# Interface substitutions in a minibinder against a DUF2927 protein

The target is a DUF2927 domain-containing protein from Paracoccaceae.

Target sequence: MIWRAIVLWLAFSNHAVAQEFLRTDVALSDDDFYNLVACAAPPGGECAKSIVRWPKDTLTIGITKMERAYLGGKKTRAEASLTRAVDEINAANSGIQLTRNDSAPDIAILFLDIPSRSQIKGSGFNVLEGTPISGAGVRVFAKDGVILKAVIIFTTGLQKRAYESAMLEEITQGLGLLTDIGGAYYESRSIFSQSSNALTKLGKQDIMALGRHYPAR

Starting minibinder, 65 residues: MTKEEKKLKKLAEKIYKEKKPELMEIGNITPFLIKVREEYEDKFSEEQIEILMGFLENLVLTPYN

Here is the predicted structure of the unmutated complex.
């Protein structure tokens, strides 16, 4: 009973989690936008997930693993993309700031030698091993509404040209804004767009959502 | 699982139950785990402390989703 119940729940949750996006064809109000990205609420609807936040104003972020497949041009692009994403988040005038520190950071970034659309392998986190990943992804660990760790993973299948957009997206989602937006309207307007990797800056409502999640002083 | 591993797992469960309020107060898994390792590392071999900390890590890491 317990094992079968766990499997059914995981299969149900894995399907929903693997395609965590909500569709809209039109602009959302700021309230609907925030509730969509923060707690998977359909427009005008209720939260399907709990809201989670980091419990502090300054977080460390760093690269803790980079496998040999990334040495050279990918490593150079990864460092530049991380720097630019940190600058973008810090310039958003929210109540949260990021500081680079590769030693046991709050947000750990791993560049693993695995193909896109595969299973995580070599992360060093048993709970992540064998779980699916697309080109890049973030995993957030939380208890009682409090984020305690985030892990960002890149795959070798992600092209260098996508590093800047992917880095910014995964970092922003690692702050607790974890739901993607489906549909064409936000493809050029929000880093949370499921179908676009073109944006290298936070959109207007992305900045609004970050400020609501972490109010500035 | 060996008899020793079962004992270390039970200890990790005891530590987590007793120290969860401290974890939530610190608000970061990494410094919490470092602090617990420092408290226990002189009481165990390197192999034993790695096993203990592995069980504790599994208890504190709860994926969102």

The site considered here centres on the target's strands and connecting loop between Val140 and Lys149. Around them lie the segments Lys49 to Lys56, Ala104 to Asp106 and Phe125 to Val127, along with Ala38 and Leu178. All structures and binding outcomes are computed, and none has been checked by experiment. Each step modifies the parent, meaning the best design so far.

## Step 1: Ile29Glu + Tyr64Leu

Predicted binding worsens with Ile29Glu + Tyr64Leu. A hydrophobic residue in the binder's second helix becomes acidic, and the C-terminal tail loses an aromatic ring and its hydroxyl. Neither the starting design nor the variant is placed reliably on the target, so contacts cannot explain the decline.

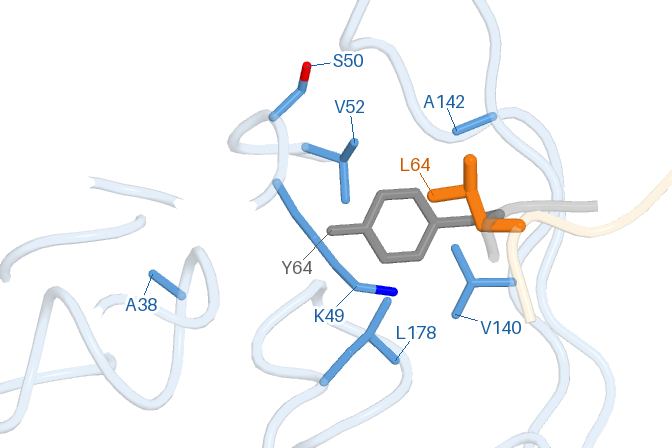
Tyr64Leu near target Lys49, Val52, Val140 and Leu178, with the old side chain gray, the new one orange and target residues blue. In every panel, a dashed line is a polar contact in that particular model; the text counts only contacts that most of the models share.

## Step 2: Gly27Ala + Thr62Leu

Next to the parent, the Gly27Ala + Thr62Leu variant is predicted to bind worse. Alanine restricts the backbone of the loop between the binder's first two helices, while leucine replaces a small polar side chain in the tail. The binding mode remains uncertain, leaving the cause open.

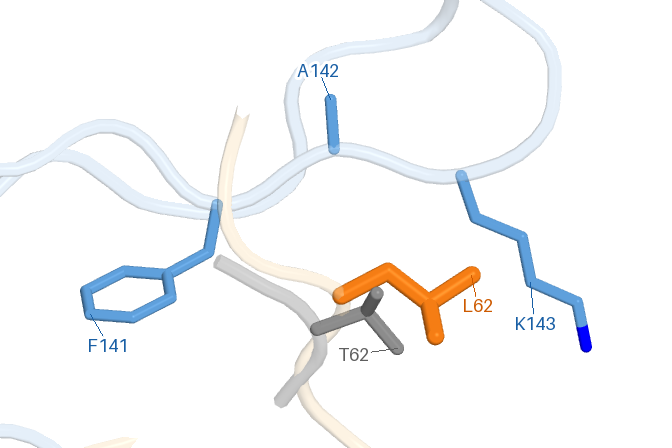
Thr62Leu beside target Phe141, Ala142 and Lys143.

## Step 3: Thr30Tyr + Asn65Arg

Computed affinity after Thr30Tyr + Asn65Arg stands below that of the parent. Both substitutions add bulk, with a ring in the second helix and a positive side chain at the C terminus. No dependable interface emerges from which to read their effects.

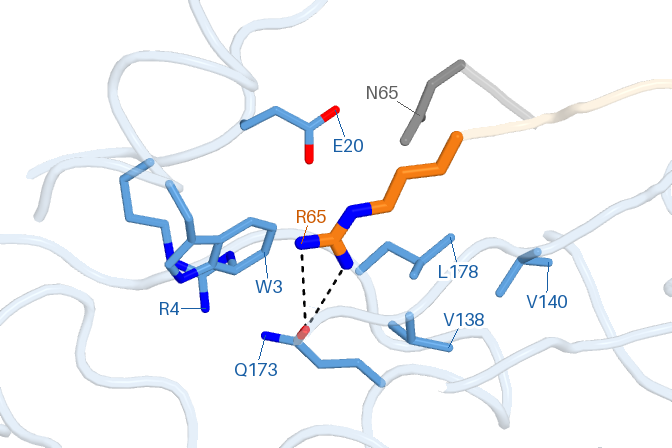
Asn65Arg with target residues including Trp3, Arg4, Glu20 and Val140.

## Step 4: Ile29Arg + Tyr64Gln

Ile29Arg + Tyr64Gln leaves modelled affinity lower. Both charges have now accompanied a decline at binder position 29, which could reflect a preference for a hydrophobic residue. However, both variants also lose Tyr64, and neither docks convincingly.

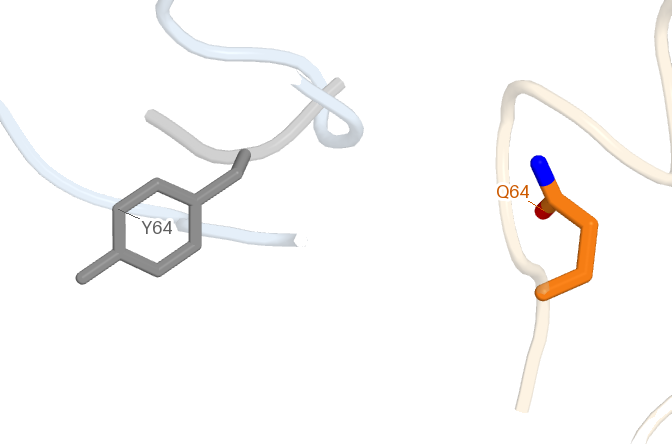
Tyr64Gln, with the old binder laid onto the new pose and no target residue close enough to draw.

## Step 5: Thr62Arg + Tyr64His

For Thr62Arg + Tyr64His, the predicted verdict is weaker binding. The tail gains a long cationic side chain and trades its phenol for a smaller imidazole. Its position on the target is still unresolved, and the starting design remains the parent.

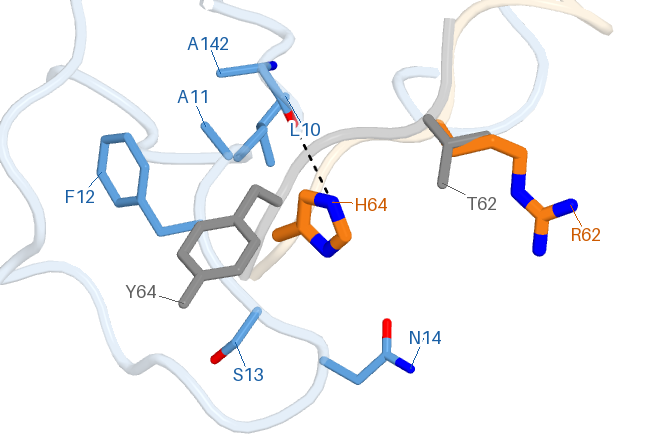
Thr62Arg + Tyr64His near target Leu10 to Asn14 and Ala142, with the old binder laid onto the new pose.

## Step 6: Leu61Phe + Asn65Gln

Compared with the parent, the Leu61Phe + Asn65Gln variant is expected to bind far better, and both substitutions are carried forward. The binder now adopts a well-defined position. Its Phe61 nestles against target Phe125, Val127, Phe141 and Lys149, whereas its Gln65 only grazes target Lys49.

A phenyl ring offers a broader, flatter surface than leucine and plausibly fits this largely aromatic and aliphatic patch better. The contacts point toward Phe61, although the paired change does not separate its contribution from that of Gln65.

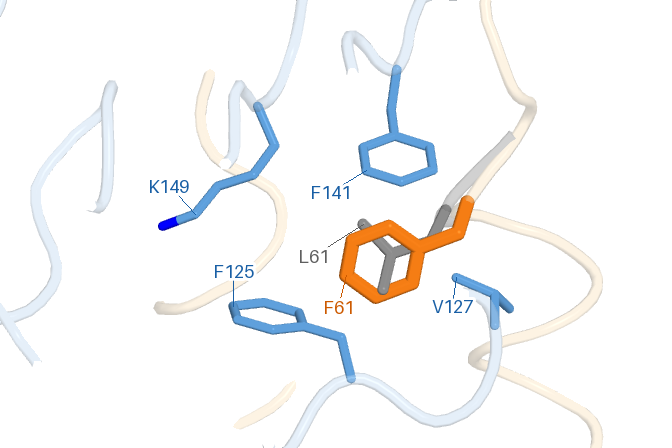
Leu61Phe among target Phe125, Val127, Phe141 and Lys149.

## Step 7: Lys20Tyr + Thr62Ile

Predicted affinity after Lys20Tyr + Thr62Ile rises above that of the parent, and this variant becomes the new parent. In the binder's first helix, Lys20 forms a salt bridge with target Asp144. Tyrosine replaces this with a hydrogen bond and also rests against target Lys143. In the tail, Ile62 gives up threonine's hydrogen bond to target Lys143 but keeps both the packing against it and the backbone pairing with target Ala142.

Binder Tyr16 and Leu59 also lose hydrogen bonds to target Lys143, and Tyr16 no longer packs there. One interpretation is that covering the lysine's aliphatic stem with tyrosine and isoleucine outweighs these losses. Hydrophobicity at position 62 is no guarantee, since leucine accompanies a decline in step 2, with a different parent and partner substitution.

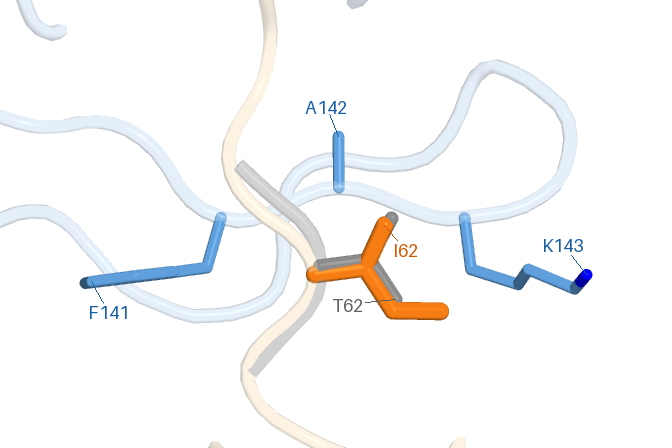
Thr62Ile beside target Phe141, Ala142 and Lys143.

## Step 8: Ile26Ala + Glu38Lys

Ile26Ala + Glu38Lys leaves computed affinity much lower. Ile26, at the end of the binder's first helix, makes only glancing contact with target Lys56, and alanine forms a backbone hydrogen bond to that residue. Position 38, in the second helix, has no persistent target contact with either charge. These contacts do not explain so large a drop, which might instead arise from altered packing or charge balance within the binder.

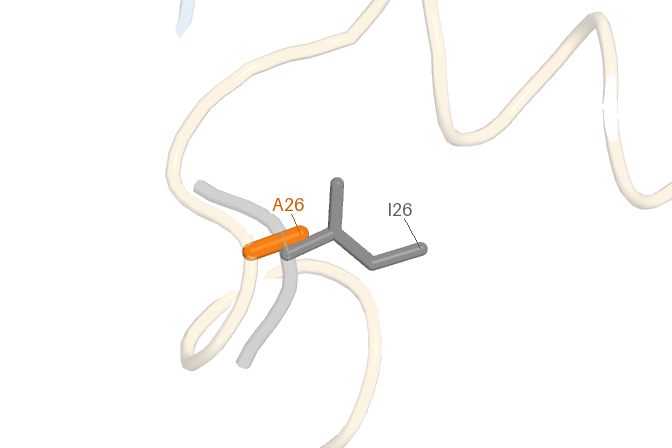
Ile26Ala, with no target residue near enough to be shown.

## Step 9: Leu23Phe + Pro63Ser

Modelled binding deteriorates sharply with Leu23Phe + Pro63Ser. In the parent, Leu23 of the first helix lies against target Leu148, and Pro63 of the tail against target Phe141. The variant no longer has a reliable placement. Phenylalanine may crowd a space suited to leucine, while serine removes a nonpolar ring that probably also stiffens the tail. Either change could be responsible.

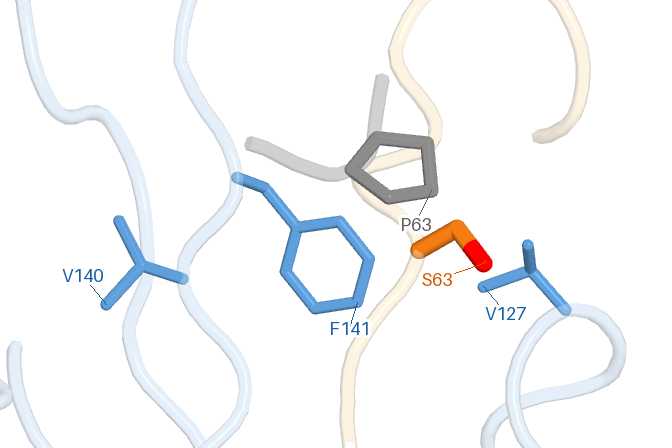
Pro63Ser near target Val127, Val140 and Phe141, with the variant laid onto the parent's pose.

## Step 10: Ile26Ala + Asn58Asp

Relative to the parent, the Ile26Ala + Asn58Asp variant is predicted to bind far worse. Ala26 again exchanges a marginal contact with target Lys56 for a backbone hydrogen bond, and position 58, in the third helix, makes no lasting target contact before or after. Nearby in sequence to the alanine, binder Asn28 loses its hydrogen bond to the backbone of target Pro105.

Two large declines now share Ile26Ala, suggesting that isoleucine helps position the following loop. Neither step tests it alone.

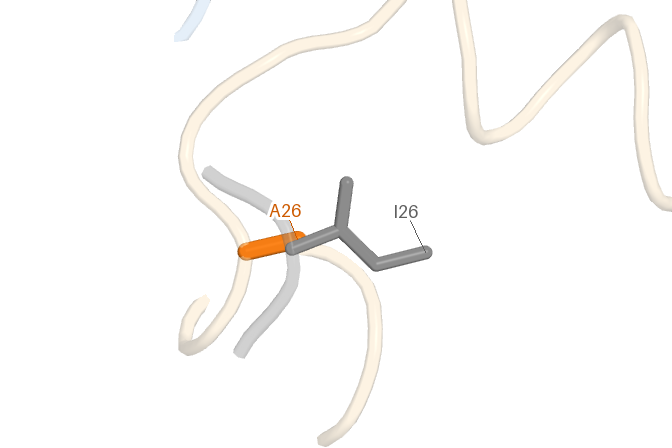
Ile26Ala, without any target residue in drawing range.

## Step 11: Phe61Val + Tyr64Met

Expected affinity after Phe61Val + Tyr64Met falls far below that of the parent. Both of the tail's aromatic residues are removed, and the docking becomes uncertain. In the parent, Phe61 covers target Phe125, Val127 and Phe141. Binder Tyr64 sits among target Lys49, Val52, Val140 and Leu178, hydrogen bonds to the backbone of target Ser50, and pairs its own backbone with that of Val140.

Valine probably cannot span the first patch, and methionine supplies neither a flat ring nor a hydroxyl to the second.

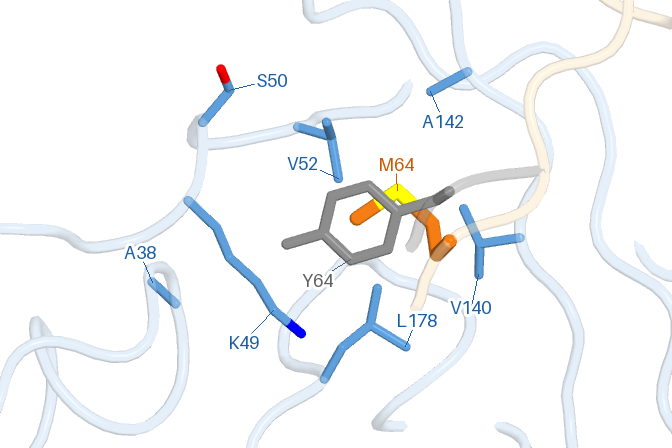
Tyr64Met among target Lys49, Ser50, Val52, Val140 and Leu178.

## Step 12: Asn28Met + Glu57Asp

The prediction is that Asn28Met + Glu57Asp leaves affinity much lower. In the parent's loop, Asn28 hydrogen bonds to target Asp106 and to the backbone of target Ala104 and Pro105. Glu57, in the binder's third helix, merely brushes target Asn126. The variant finds no clear binding mode. Loss of the asparagine amide is the likelier cause, since methionine cannot reproduce its hydrogen bonds, but an effect of the shorter acid is not excluded.

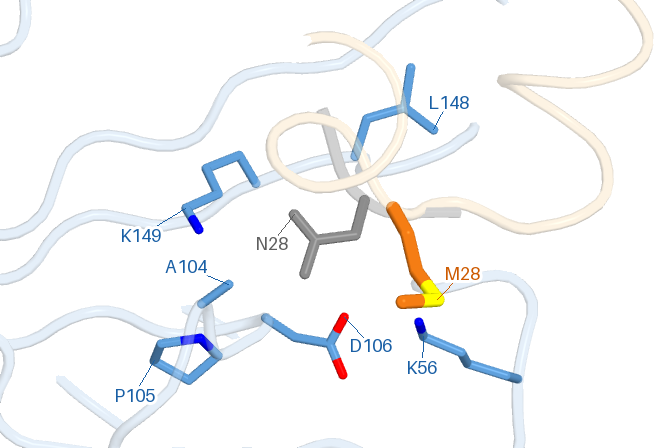
Asn28Met near target Ala104, Pro105 and Asp106, with the variant superimposed on the parent's pose.

## Step 13: Tyr20Asn + Asn28Gln

For Tyr20Asn + Asn28Gln, the computed verdict is much weaker binding. The variant's contacts cannot be assigned with confidence. Asparagine at binder position 20 lacks the ring that rests on target Lys143 and may be too short to reach target Asp144. Glutamine at position 28 retains an amide, but its extra methylene may push that group out of register with the target's Ala104 to Asp106 loop.

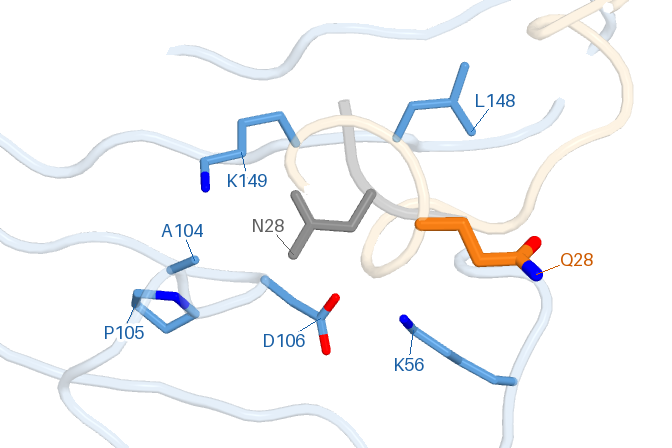
Asn28Gln near target Ala104, Pro105 and Asp106, with the variant laid onto the parent's pose.

## Step 14: Glu38Arg + Tyr64Phe

Beside the parent, the Glu38Arg + Tyr64Phe variant is modelled as binding far worse, and its placement is unreliable. Phenylalanine keeps the ring at binder position 64 but lacks the hydroxyl that presumably bonds to the backbone of target Ser50, so packing alone may be insufficient there. However, binder Glu38, which has no consistent target contact, also reverses charge, as it does in step 8. That reversal is a competing explanation.

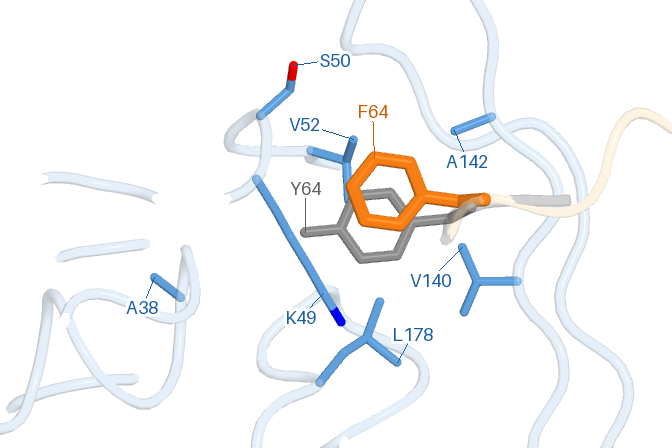
Tyr64Phe among target Lys49, Ser50, Val52, Val140 and Leu178.

## Step 15: Gly27Lys + Asn28Gln

Predicted affinity after Gly27Lys + Asn28Gln stands far below that of the parent, with no well-defined complex. In the parent, the backbone of Gly27 hydrogen bonds to target Lys56. Lysine may restrict this turn and bring like charges together, while glutamine again lengthens the neighbouring amide side chain. Every replacement of binder Asn28 accompanies a large decline, consistent with a precise geometric requirement, though each comes with a second substitution.

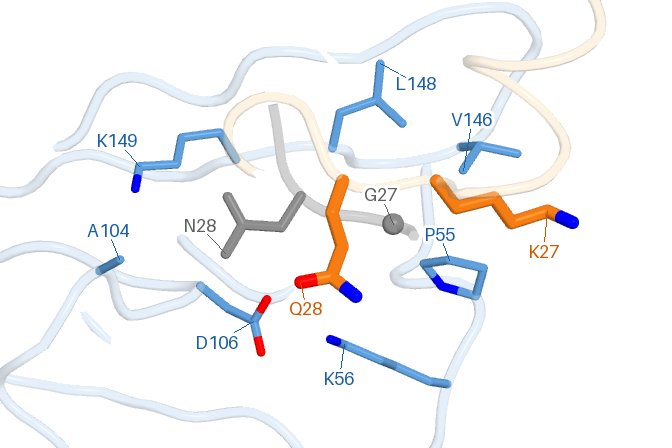
Gly27Lys + Asn28Gln near target Pro55, Lys56, Ala104 and Asp106.

## Final design

The best design overall comes from step 7 and carries Lys20Tyr + Leu61Phe + Thr62Ile + Asn65Gln. It is predicted to bind far better than the starting design, through a confidently modelled interface.

Final sequence: MTKEEKKLKKLAEKIYKEKYPELMEIGNITPFLIKVREEYEDKFSEEQIEILMGFLENLVFIPYQ

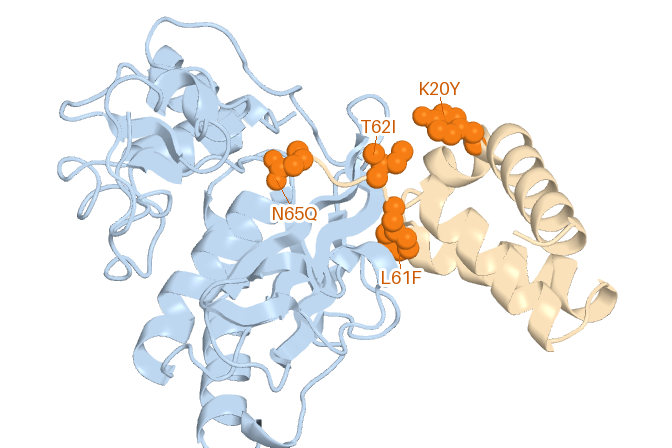
The final complex, with the target pale blue, the binder pale orange and side chains that differ from the start as orange spheres.

## What the predictions favor

The predictions favor a binder tail that pairs its backbone with target Val140 and Ala142 and carries an aromatic residue at each end of that stretch. Phenylalanine at binder position 61 suits the target's Phe125, Val127 and Phe141 patch, while tyrosine at 64 combines packing with a hydrogen bond to target Ser50. Between them, isoleucine at 62 and proline at 63 present nonpolar surfaces to target Lys143 and Phe141.

On the binder's first helix, the favored arrangement has tyrosine at 20 against target Lys143 and Asp144. Binder Leu23 and Met24 join Ile29 of the second helix around target Leu148, and binder Thr30 hydrogen bonds to target Lys149. The connecting loop fares best with glycine at 27 and asparagine at 28, whose short amide suits the target's Ala104 to Asp106 loop.

Because all substitutions come in pairs, single-position preferences remain inferences. With that limit, the predictions argue against removing the tail's rings or tyrosine hydroxyl, lengthening Asn28, or enlarging Leu23 or Gly27. They also counsel caution in trimming Ile26 or reversing the charge of Glu38, even though these binder residues make little or no contact with the target.